The target was a glycosyltransferase family 9 protein from the Bacteroidota/Chlorobiota group.

Target sequence: MFEGTRHSLGTTLARWHFRKSRDEVISFTTAVSSAQKVLLVMPLHVDDLLPTLQVVQMLKAQFREENLSIVIGDHGLEIVRLLPRSHFLHLLNPQVSRFYLPRADFIKTLAQKRYDLAIDLNLDLVLPSGYICKASGARVRIGFVHRKADIFYNFQIKPDSTLGRKLIYDRLAQCLQKF

Starting minibinder sequence: MKLKFGNKIFIVSIRDPKTGKIVAQQELKSELDFEEAIDLVIEALEKAFEKAKKSNLIIILELKDLKEEEEE

Structure prediction before any mutation:
């Protein structure tokens, strides 16, 4: 019961932190092709890491290493070995508060760059991941549809829920190549 | 050689998060392959956004495949 309460408080705190944030009128049809600095948030769930490889490789082919920052959690070590010449930002468990929000030391690291596109690959809402996307300052923030997604993402994908995870991500890669 | 969509449904929605209401929506149904269908989605999104042209809106892209053939 305490975990559900802390998560609800974390969600409420995130909504309050961003209560005055307003998105500009922007064109979403060139969200990827016009982006210069991209933040990519890997799934924190270990089972989702390998299914994302094709979309990650597509983004690495499109953006130079210094322009693509990849956030990984504690379980991301094997994906690091598969993605050479990548700029990783590590979000470790001690850097996430009891309310499931990133601590200030991680946010300060994030603020050293100005991102114009953020992509969250977590299929379910992951509070620290959504917070990171919003806090990045990116004007376009892509994530999956979820009840609380409006706090964090202004471009939301609702996948075909009958598909396996890899095919969902492969479809996403095909979409992003066109934007 | 590639996955084949049968009757694909793509829904492009623009929602105002303050009211929760859909302010623009376009549904596309297509027998085209996935890449060609995405081109139609992009055109539809441009039209929907031009009509809705306001700050602080949410774009929702729903991708639904009614039929799929397995690639070997």
């Amino acid at each position: 019961m305490f975990e559900g309460t802390r998560h609800s408080l974390g969600t409420t705190l995130a909504r309050w932190h961003f209560r005055k944030s307003r998105d500009e009128v922007i064109s979403f049809t060139t969200a990827v092709s016009s982006a210069q600095k991209v933040l990519l948030v890997m799934p924190l769930h270990v089972d989702d890491l390998l299914p994302t490889l094709q979309v990650v490789q597509m983004l690495k082919a499109q953006f130079r290493e210094e322009n693509l920052s990849i956030v990984i959690g504690d379980h991301g070590l094997e994906i690091v070995r598969l993605l050479p010449r990548s700029h990783f930002l590590h979000l470790l468990n001690p850097q996430v508060s009891r309310f499931y929000l990133p601590r200030a030391d991680f946010i300060k690291t994030l603020a050293q760059k100005r991102y114009d596109l953020a992509i969250d690959l977590n299929l379910d809402l992951v509070l620290p991941s959504g917070y990171i996307c919003k806090a990045s300052g990116a004007r376009v923030r892509i994530g999956f549809v979820h009840r609380k997604a409006d706090i964090f993402y202004n471009f939301q994908i609702k996948p075909d829920s009958t598909l396996g995870r890899k095919l969902i991500y492969d479809r996403l890669a095909q979409c992003l190549q066109k934007f | 050689m590639k996955l084949k969509f049968g009757n694909k449904i793509f829904i492009v929605s623009i929602r105002d998060p303050k009211t929760g209401k859909i302010v623009a929506q376009q549904e596309l149904k297509s027998e085209l392959d996935f890449e060609e269908a995405i081109d139609l989605v992009i055109e539809a999104l441009e039209k929907a956004f031009e009509k809705a042209k306001k700050s602080n809106l949410i774009i929702i892209l729903e991708l639904k495949d009614l039929k799929e053939e397995e690639e070997e």

All structures and outcomes here were predicted computationally, and none was tested by experiment.

The first mutant changed the binder's F to M at position 49 and L to W at position 61. F49, in the helix, had rested on target V25, I26 and F28. L61, in the third strand, had touched target I157 and F179 and made backbone hydrogen bonds to Q156 and K158. This mutant was a poorer predicted binder than the starting design, which remained the incumbent, or best design so far. M49 only grazed target I26. W61 added contacts with target F155 and C175, but binder L63 lost its backbone bonds and its contact with C175, suggesting that the large ring displaced the end of the strand.

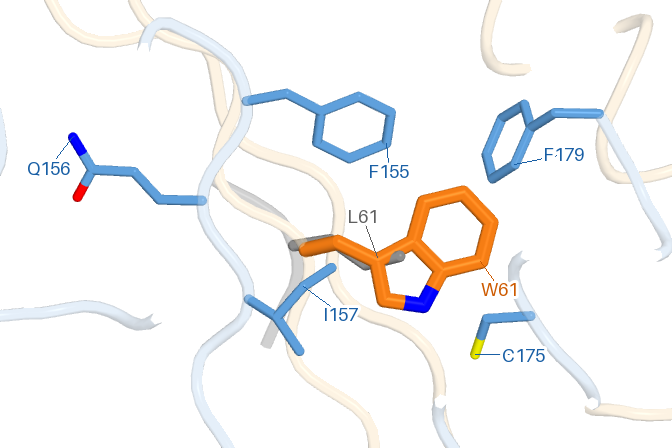
L to W at position 61 near target F155, I157, C175 and F179, with the old side chain gray, the new one orange and target residues blue. These views use one predicted model apiece and draw its polar contacts as dashes; the text goes by what most predictions agree on, which may be fewer bonds.

Next came R to N at position 15, which had formed a salt bridge with target D150, and L to T at position 61, beside target I157 and F179. Predicted binding fell sharply, and the mutant could not be placed reliably on the target. Losing a charge pair and putting a small polar residue against a hydrophobic patch could each have contributed.

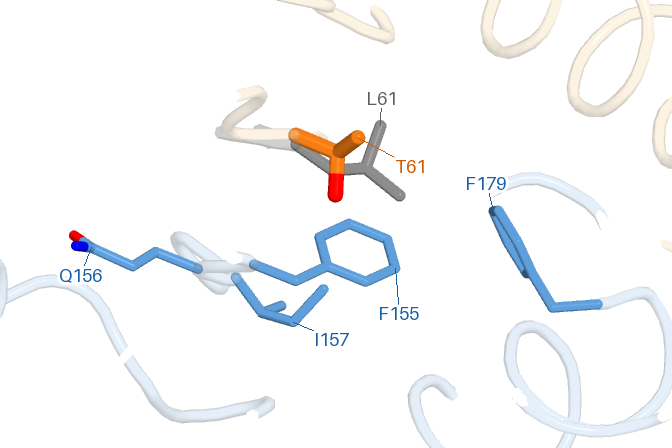
L to T at position 61, overlaid on the incumbent's pose, near target F155, Q156, I157 and F179.

Another mutant carried S to G at position 55 and E to D at position 68, both in loops. S55 had brushed target D23, E24 and V25, while E68 had no lasting partner. Predicted binding was essentially unchanged, and the incumbent stayed. The new residues were as loosely engaged as the old, so there was probably little to lose, although binder F49 slipped off target V25.

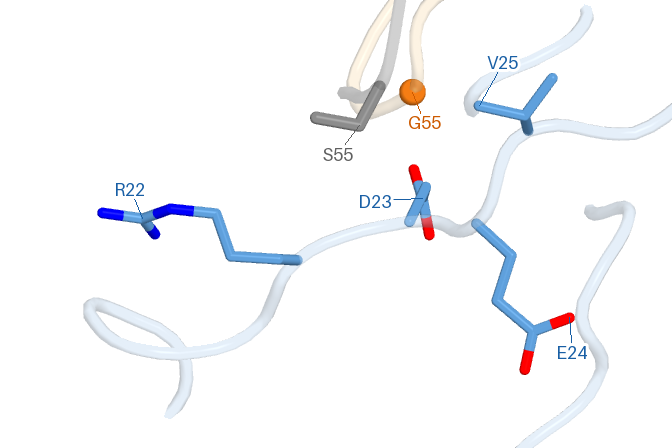
S to G at position 55, beside target R22 through V25.

I to Y at position 42 was paired with E to A at position 62. From the helix, I42 had lain against target T29, K178 and F179; from the strand, E62 had touched K158. The pair was expected to hurt. A62 kept its contact, and Y42 hydrogen-bonded to the backbone of target T29 and K178. However, binder F34, I38 and L45 lost contacts with target R171, C175 and F179, respectively. The tyrosine may have gained its bonds at the expense of the whole helix's fit.

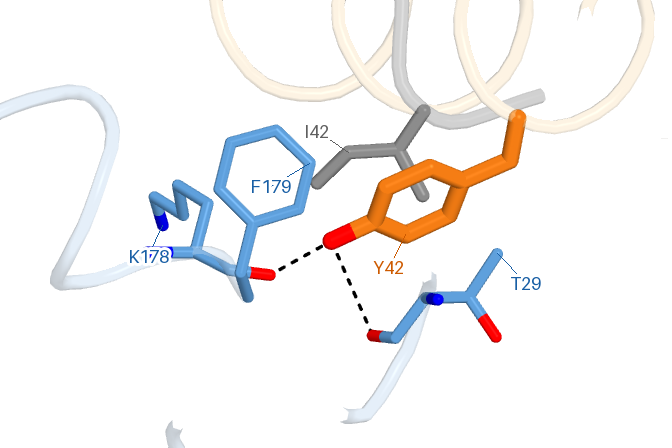
I to Y at position 42, with target T29, K178 and F179.

The following mutant had F to M at position 34 and N to W at position 56. F34 had covered target R171, Q174 and C175, and N56, in a loop, had touched R22 and hydrogen-bonded to the backbone of D23. The result was a much poorer predicted binder, with no dependable docked arrangement. Methionine lacks a flat aromatic face, and tryptophan cannot mimic a compact amide, so either mutation might have been responsible.

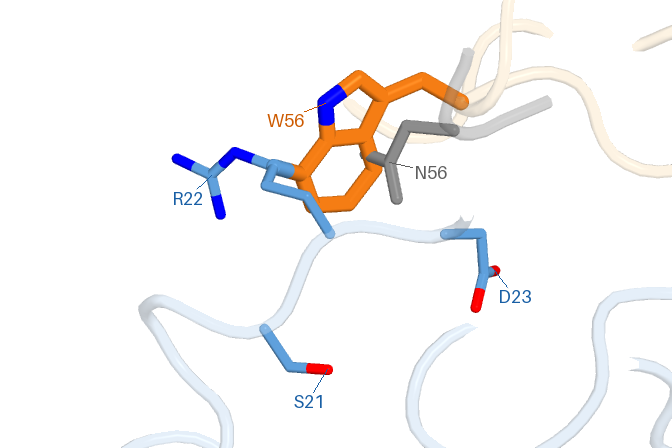
N to W at position 56, near target S21, R22 and D23.

F to V at position 49, over target V25, I26 and F28, was then combined with I to D at position 59. I59 had nestled against target F28 and F155 while its backbone paired with N154 and Q156. These mutations were expected to hurt badly, and the binder's placement became uncertain. Burying a carboxylate beside phenylalanines is costly, which made D59 a plausible cause, though V49 was not ruled out.

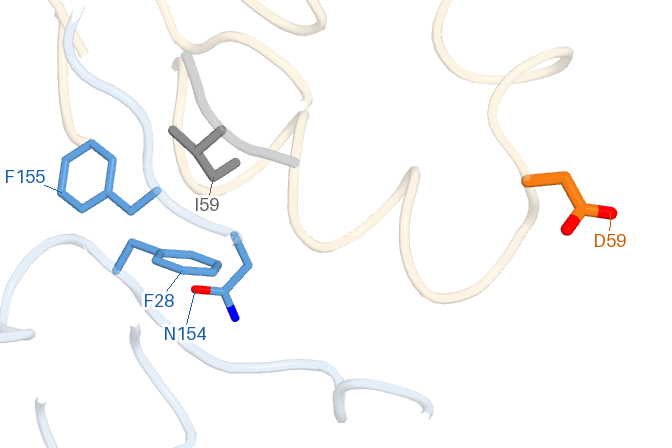
I to D at position 59, overlaid on the incumbent's pose, with target F28, N154 and F155.

The next mutations were E to Q at position 46 and D to E at position 65. E46 had leaned on target T29, and D65, at the strand's end, had a backbone hydrogen bond with D160 and a salt bridge to R171. This mutant was a better predicted binder and became the incumbent, carrying both mutations forward. E65 kept the same interactions, while Q46 touched T29 only lightly. The contacts did not explain the gain, though a longer acid might have reached the arginine more comfortably.

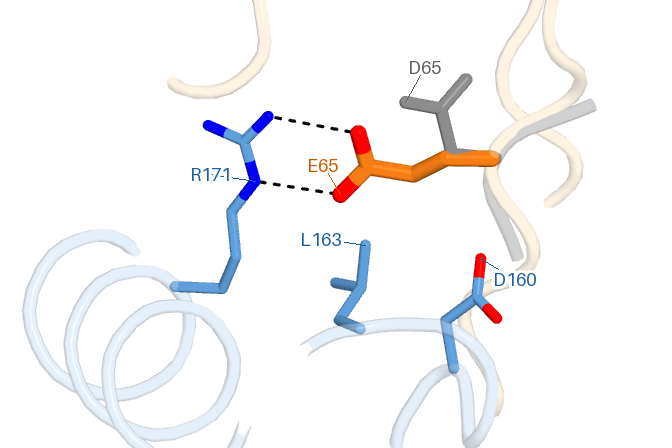
D to E at position 65, with target D160, L163 and R171.

On that background came I to F at position 42, against target T29, K178 and F179, and Q to D at position 46, at the edge of T29. Predicted binding weakened, and neither was kept. F42 retained the isoleucine's partners and D46 settled on T29, but binder L45 lost touch with that threonine. As with tyrosine, a ring at 42 may have disturbed the helix, although the restored negative charge at 46 could also have mattered.

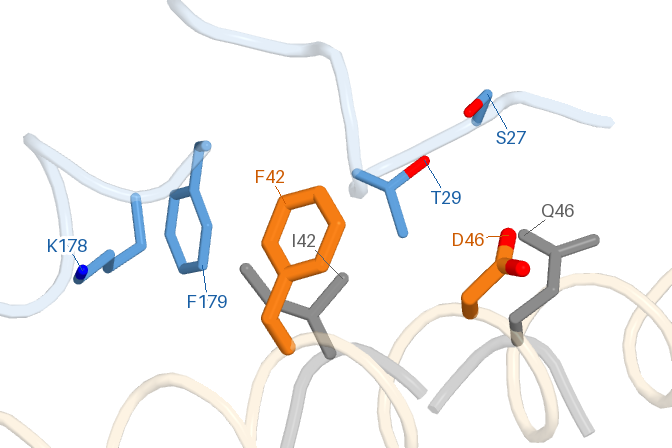
I to F at position 42 and Q to D at position 46, with target S27, T29, K178 and F179.

Q to N at position 46 followed, together with L to A at position 61. Q46 had skimmed target T29, and L61 had touched I157 while pairing with Q156 and K158. A large loss of affinity was predicted. A61 kept the backbone bonds without the side-chain packing, and N46 merely brushed target S27 through T29. Binder L45 also left T29, and binder E65 lost its bond to target D160. Backbone pairing may have needed a substantial hydrophobic side chain to support it.

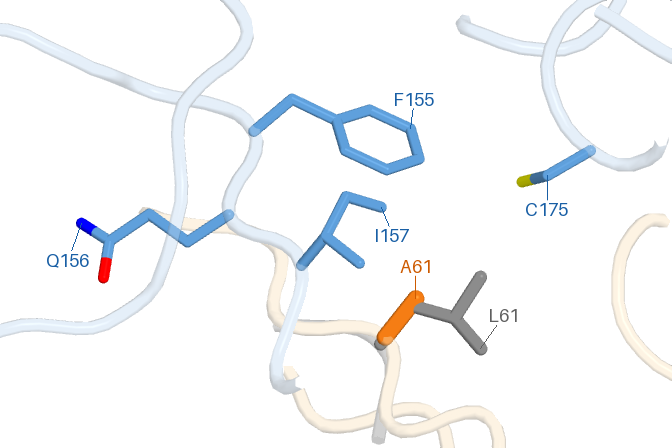
L to A at position 61, with target F155, Q156, I157 and C175.

The next mutant introduced S to P at position 55 and I to V at position 59. In the incumbent, S55 lay against target E24, and I59 against F28 and F155. Together they were expected to help, and both entered the new incumbent. P55 reached target V25 as well as E24, and V59 preserved the packing and backbone bonds. Binder F49 picked up target S27, while binder L45 lost target F179. Proline may have stiffened the loop, and valine, unlike aspartate, kept the strand hydrophobic, but their contributions could not be separated.

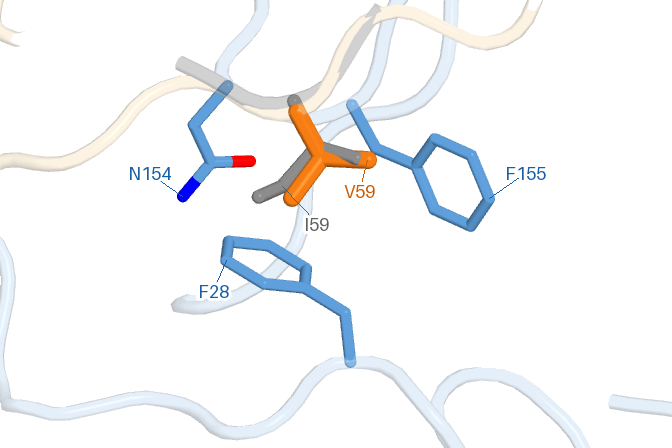
I to V at position 59, with target F28, N154 and F155.

F to V at position 5 was tried with K to A at position 64. F5, in a loop, had touched target L163, and K64 had only just reached D160. The mutations were expected neither to help nor to hurt, and were dropped. V5 had no persistent contact, A64 stayed marginal, and binder L61 gained target F155. The contact with L163 appeared dispensable.

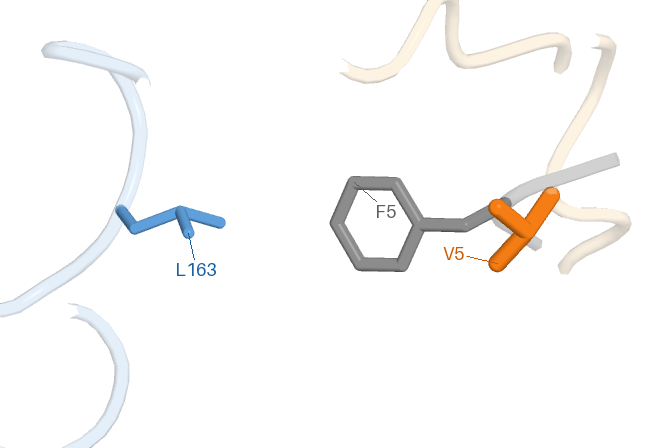
F to V at position 5, near target L163.

Then came I to Q at position 42 and I to T at position 58. I42 had sat among target T29, K178 and F179, and I58, in the third strand, across D150, N154 and Q156. This made a poorer predicted binder, so the incumbent stood. Q42 hydrogen-bonded to the backbone of T29 and K178 but stopped packing against T29, and T58 lost D150. Binder D39 no longer lay along target K178, though binder P17 and F34 gained target D150 and C175, respectively. New polar bonds apparently did not make up for the isoleucines' fit.

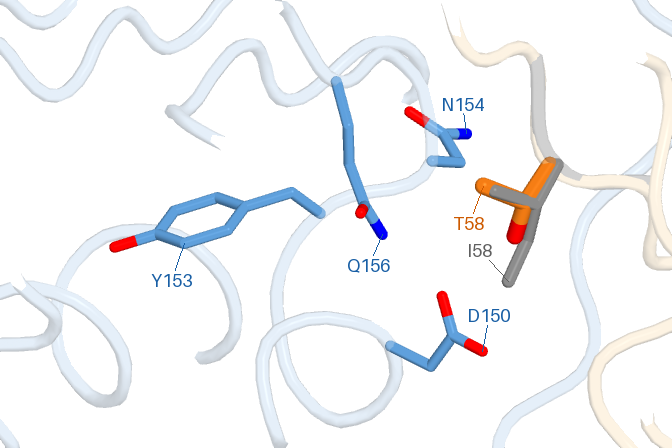
I to T at position 58, with target D150, Y153, N154 and Q156.

Another mutant combined N to K at position 56 with L to V at position 61. N56 had held target R22 and D23, and L61 had paired with the backbone of Q156 and K158. The combination was expected to hurt considerably. V61 kept the pairing and touched target F155, but K56 lost the hydrogen bonds to D23. Binder E35 and D39 lost packing against target Q174 and K178, and binder F49 traded target S27 for F28. Release of the loop was a likely cause, although the shorter V61 may have shared the blame.

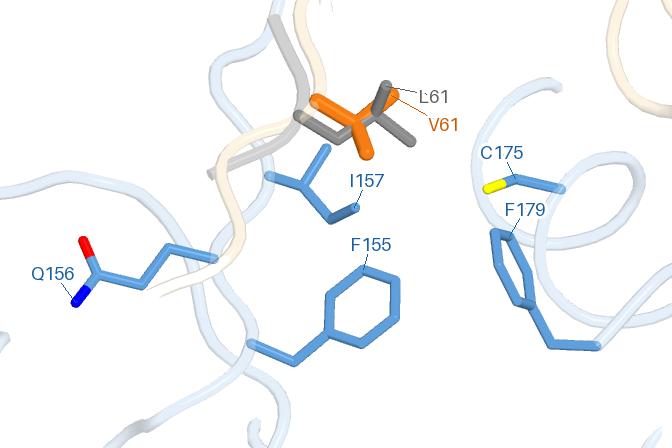
L to V at position 61, with target F155, I157, C175 and F179.

P to R at position 17 was joined by F to Q at position 49. P17, in a loop, had scarcely reached target D150, while F49 had lain on V25, I26 and S27. Predicted binding improved, and this mutant took over as incumbent with both mutations. R17 formed a salt bridge with target D23 and a hydrogen bond to the backbone of S21, despite sitting near the positive K134. Q49 touched target F28 and hydrogen-bonded to the backbone of I26 and F28. Binder F34 gained target C175, and binder L61 replaced V59 against target F155. This target loop seemed to reward long polar side chains that could bond to its backbone, though neither mutation was tested alone.

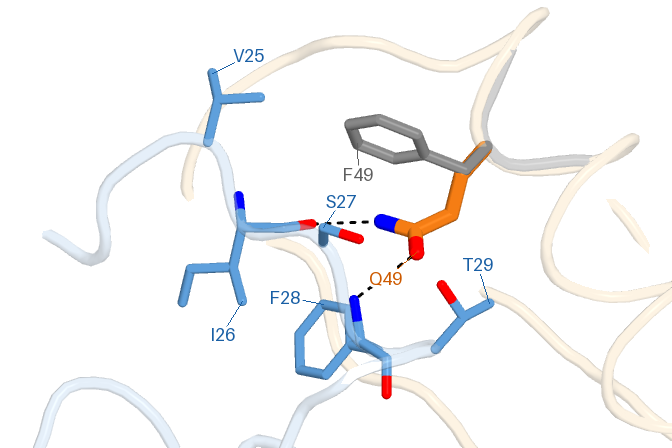
F to Q at position 49, along target V25 through T29.

The next mutant had N to Y at position 56, which had gripped target R22 and D23, and L to R at position 63, which had touched C175 and paired with the backbone of K158 and D160. It was a far poorer predicted binder and was discarded. Y56 only grazed target F28 and N154, and R63 only D160. Binder R17, F34 and E65 also lost interactions with target S21, C175 and D160, respectively. Anchors at both ends of the strand seemed to have given way.

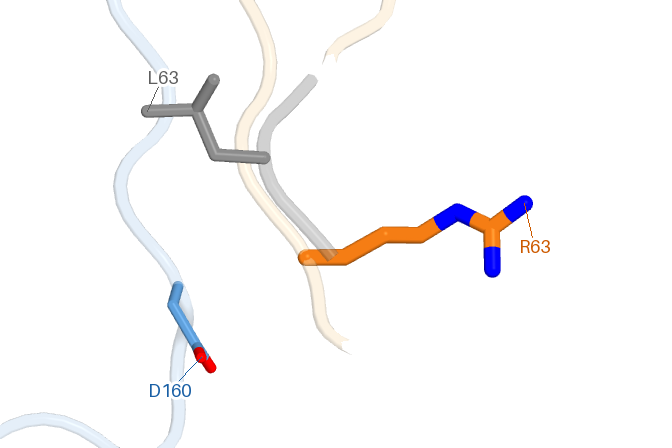
L to R at position 63 near target D160, with the old binder overlaid on the new pose.

E to D at position 35, a helix residue touching target Q174, came with K to Q at position 64, on the fringe of D160. The prediction hardly moved, leaving the incumbent in place. D35 touched target K178 instead, and Q64 remained barely engaged, suggesting that both positions were tolerant.

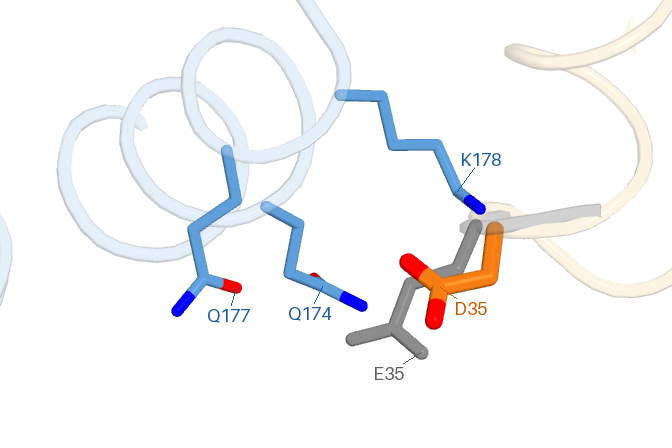
E to D at position 35, with target Q174, Q177 and K178.

D to E at position 39 was also paired with K to Q at position 64. D39 had lain along target K178 and formed a salt bridge with it, while K64 had brushed D160. Predicted affinity was about the same, and the incumbent was retained. E39 kept the packing and bridge, Q64 stayed peripheral, and binder E35 also reached K178. Either acid apparently served this lysine.

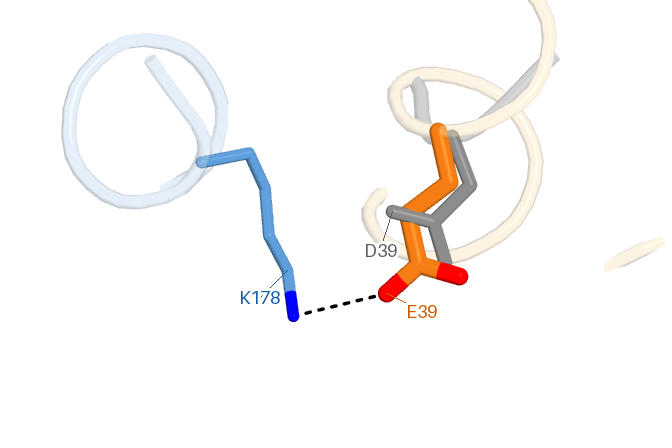
D to E at position 39, beside target K178.

The best design was therefore the mutant that introduced R17 and Q49, inheriting Q46, P55, V59 and E65. It was a far better predicted binder than the start, with a confidently modelled interface.

Final sequence: MKLKFGNKIFIVSIRDRKTGKIVAQQELKSELDFEEAIDLVIEALQKAQEKAKKPNLIVILELKELKEEEEE

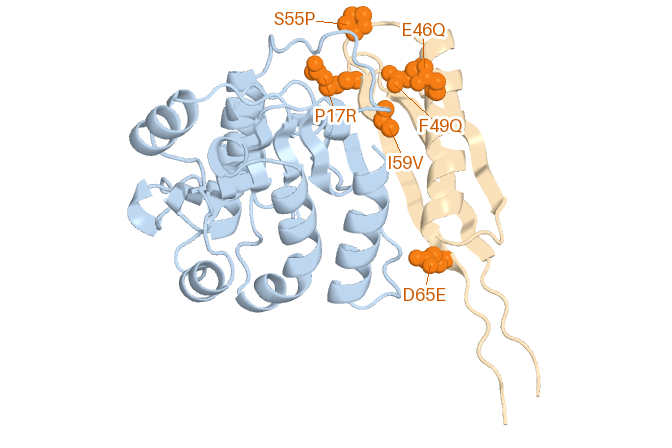
The final complex, with the target pale blue, the binder pale orange and the side chains that differ from the start shown as orange spheres.

Against this target, the predictions favored a binder strand paired with the backbone of target N154, Q156, K158 and D160, supported by aliphatic side chains: isoleucine at 58, valine or isoleucine at 59, and leucine at 61 and 63. They also favored a close-fitting helix, with F34, I38, I42 and L45 covering the target surface from R171 to F179 and across to F28 and T29. Around that core, the preferred binder had acids at 39 and 65 for target K178 and R171, arginines at 15 and 17 for target D150 and D23, and N56 and Q49 bonding to the backbone of the target loop from D23 to F28. Binder positions 5, 35, 55, 64 and 68 tolerated the substitutions tried.

The predictions argued against rings or glutamine at binder position 42, larger or smaller residues at 61, charges at 59 or 63, and longer or bulkier replacements for N56. Because mutations always came in pairs, these preferences were inferences, firmest at 42, 56 and 61, where every replacement tried belonged to a poorer predicted binder.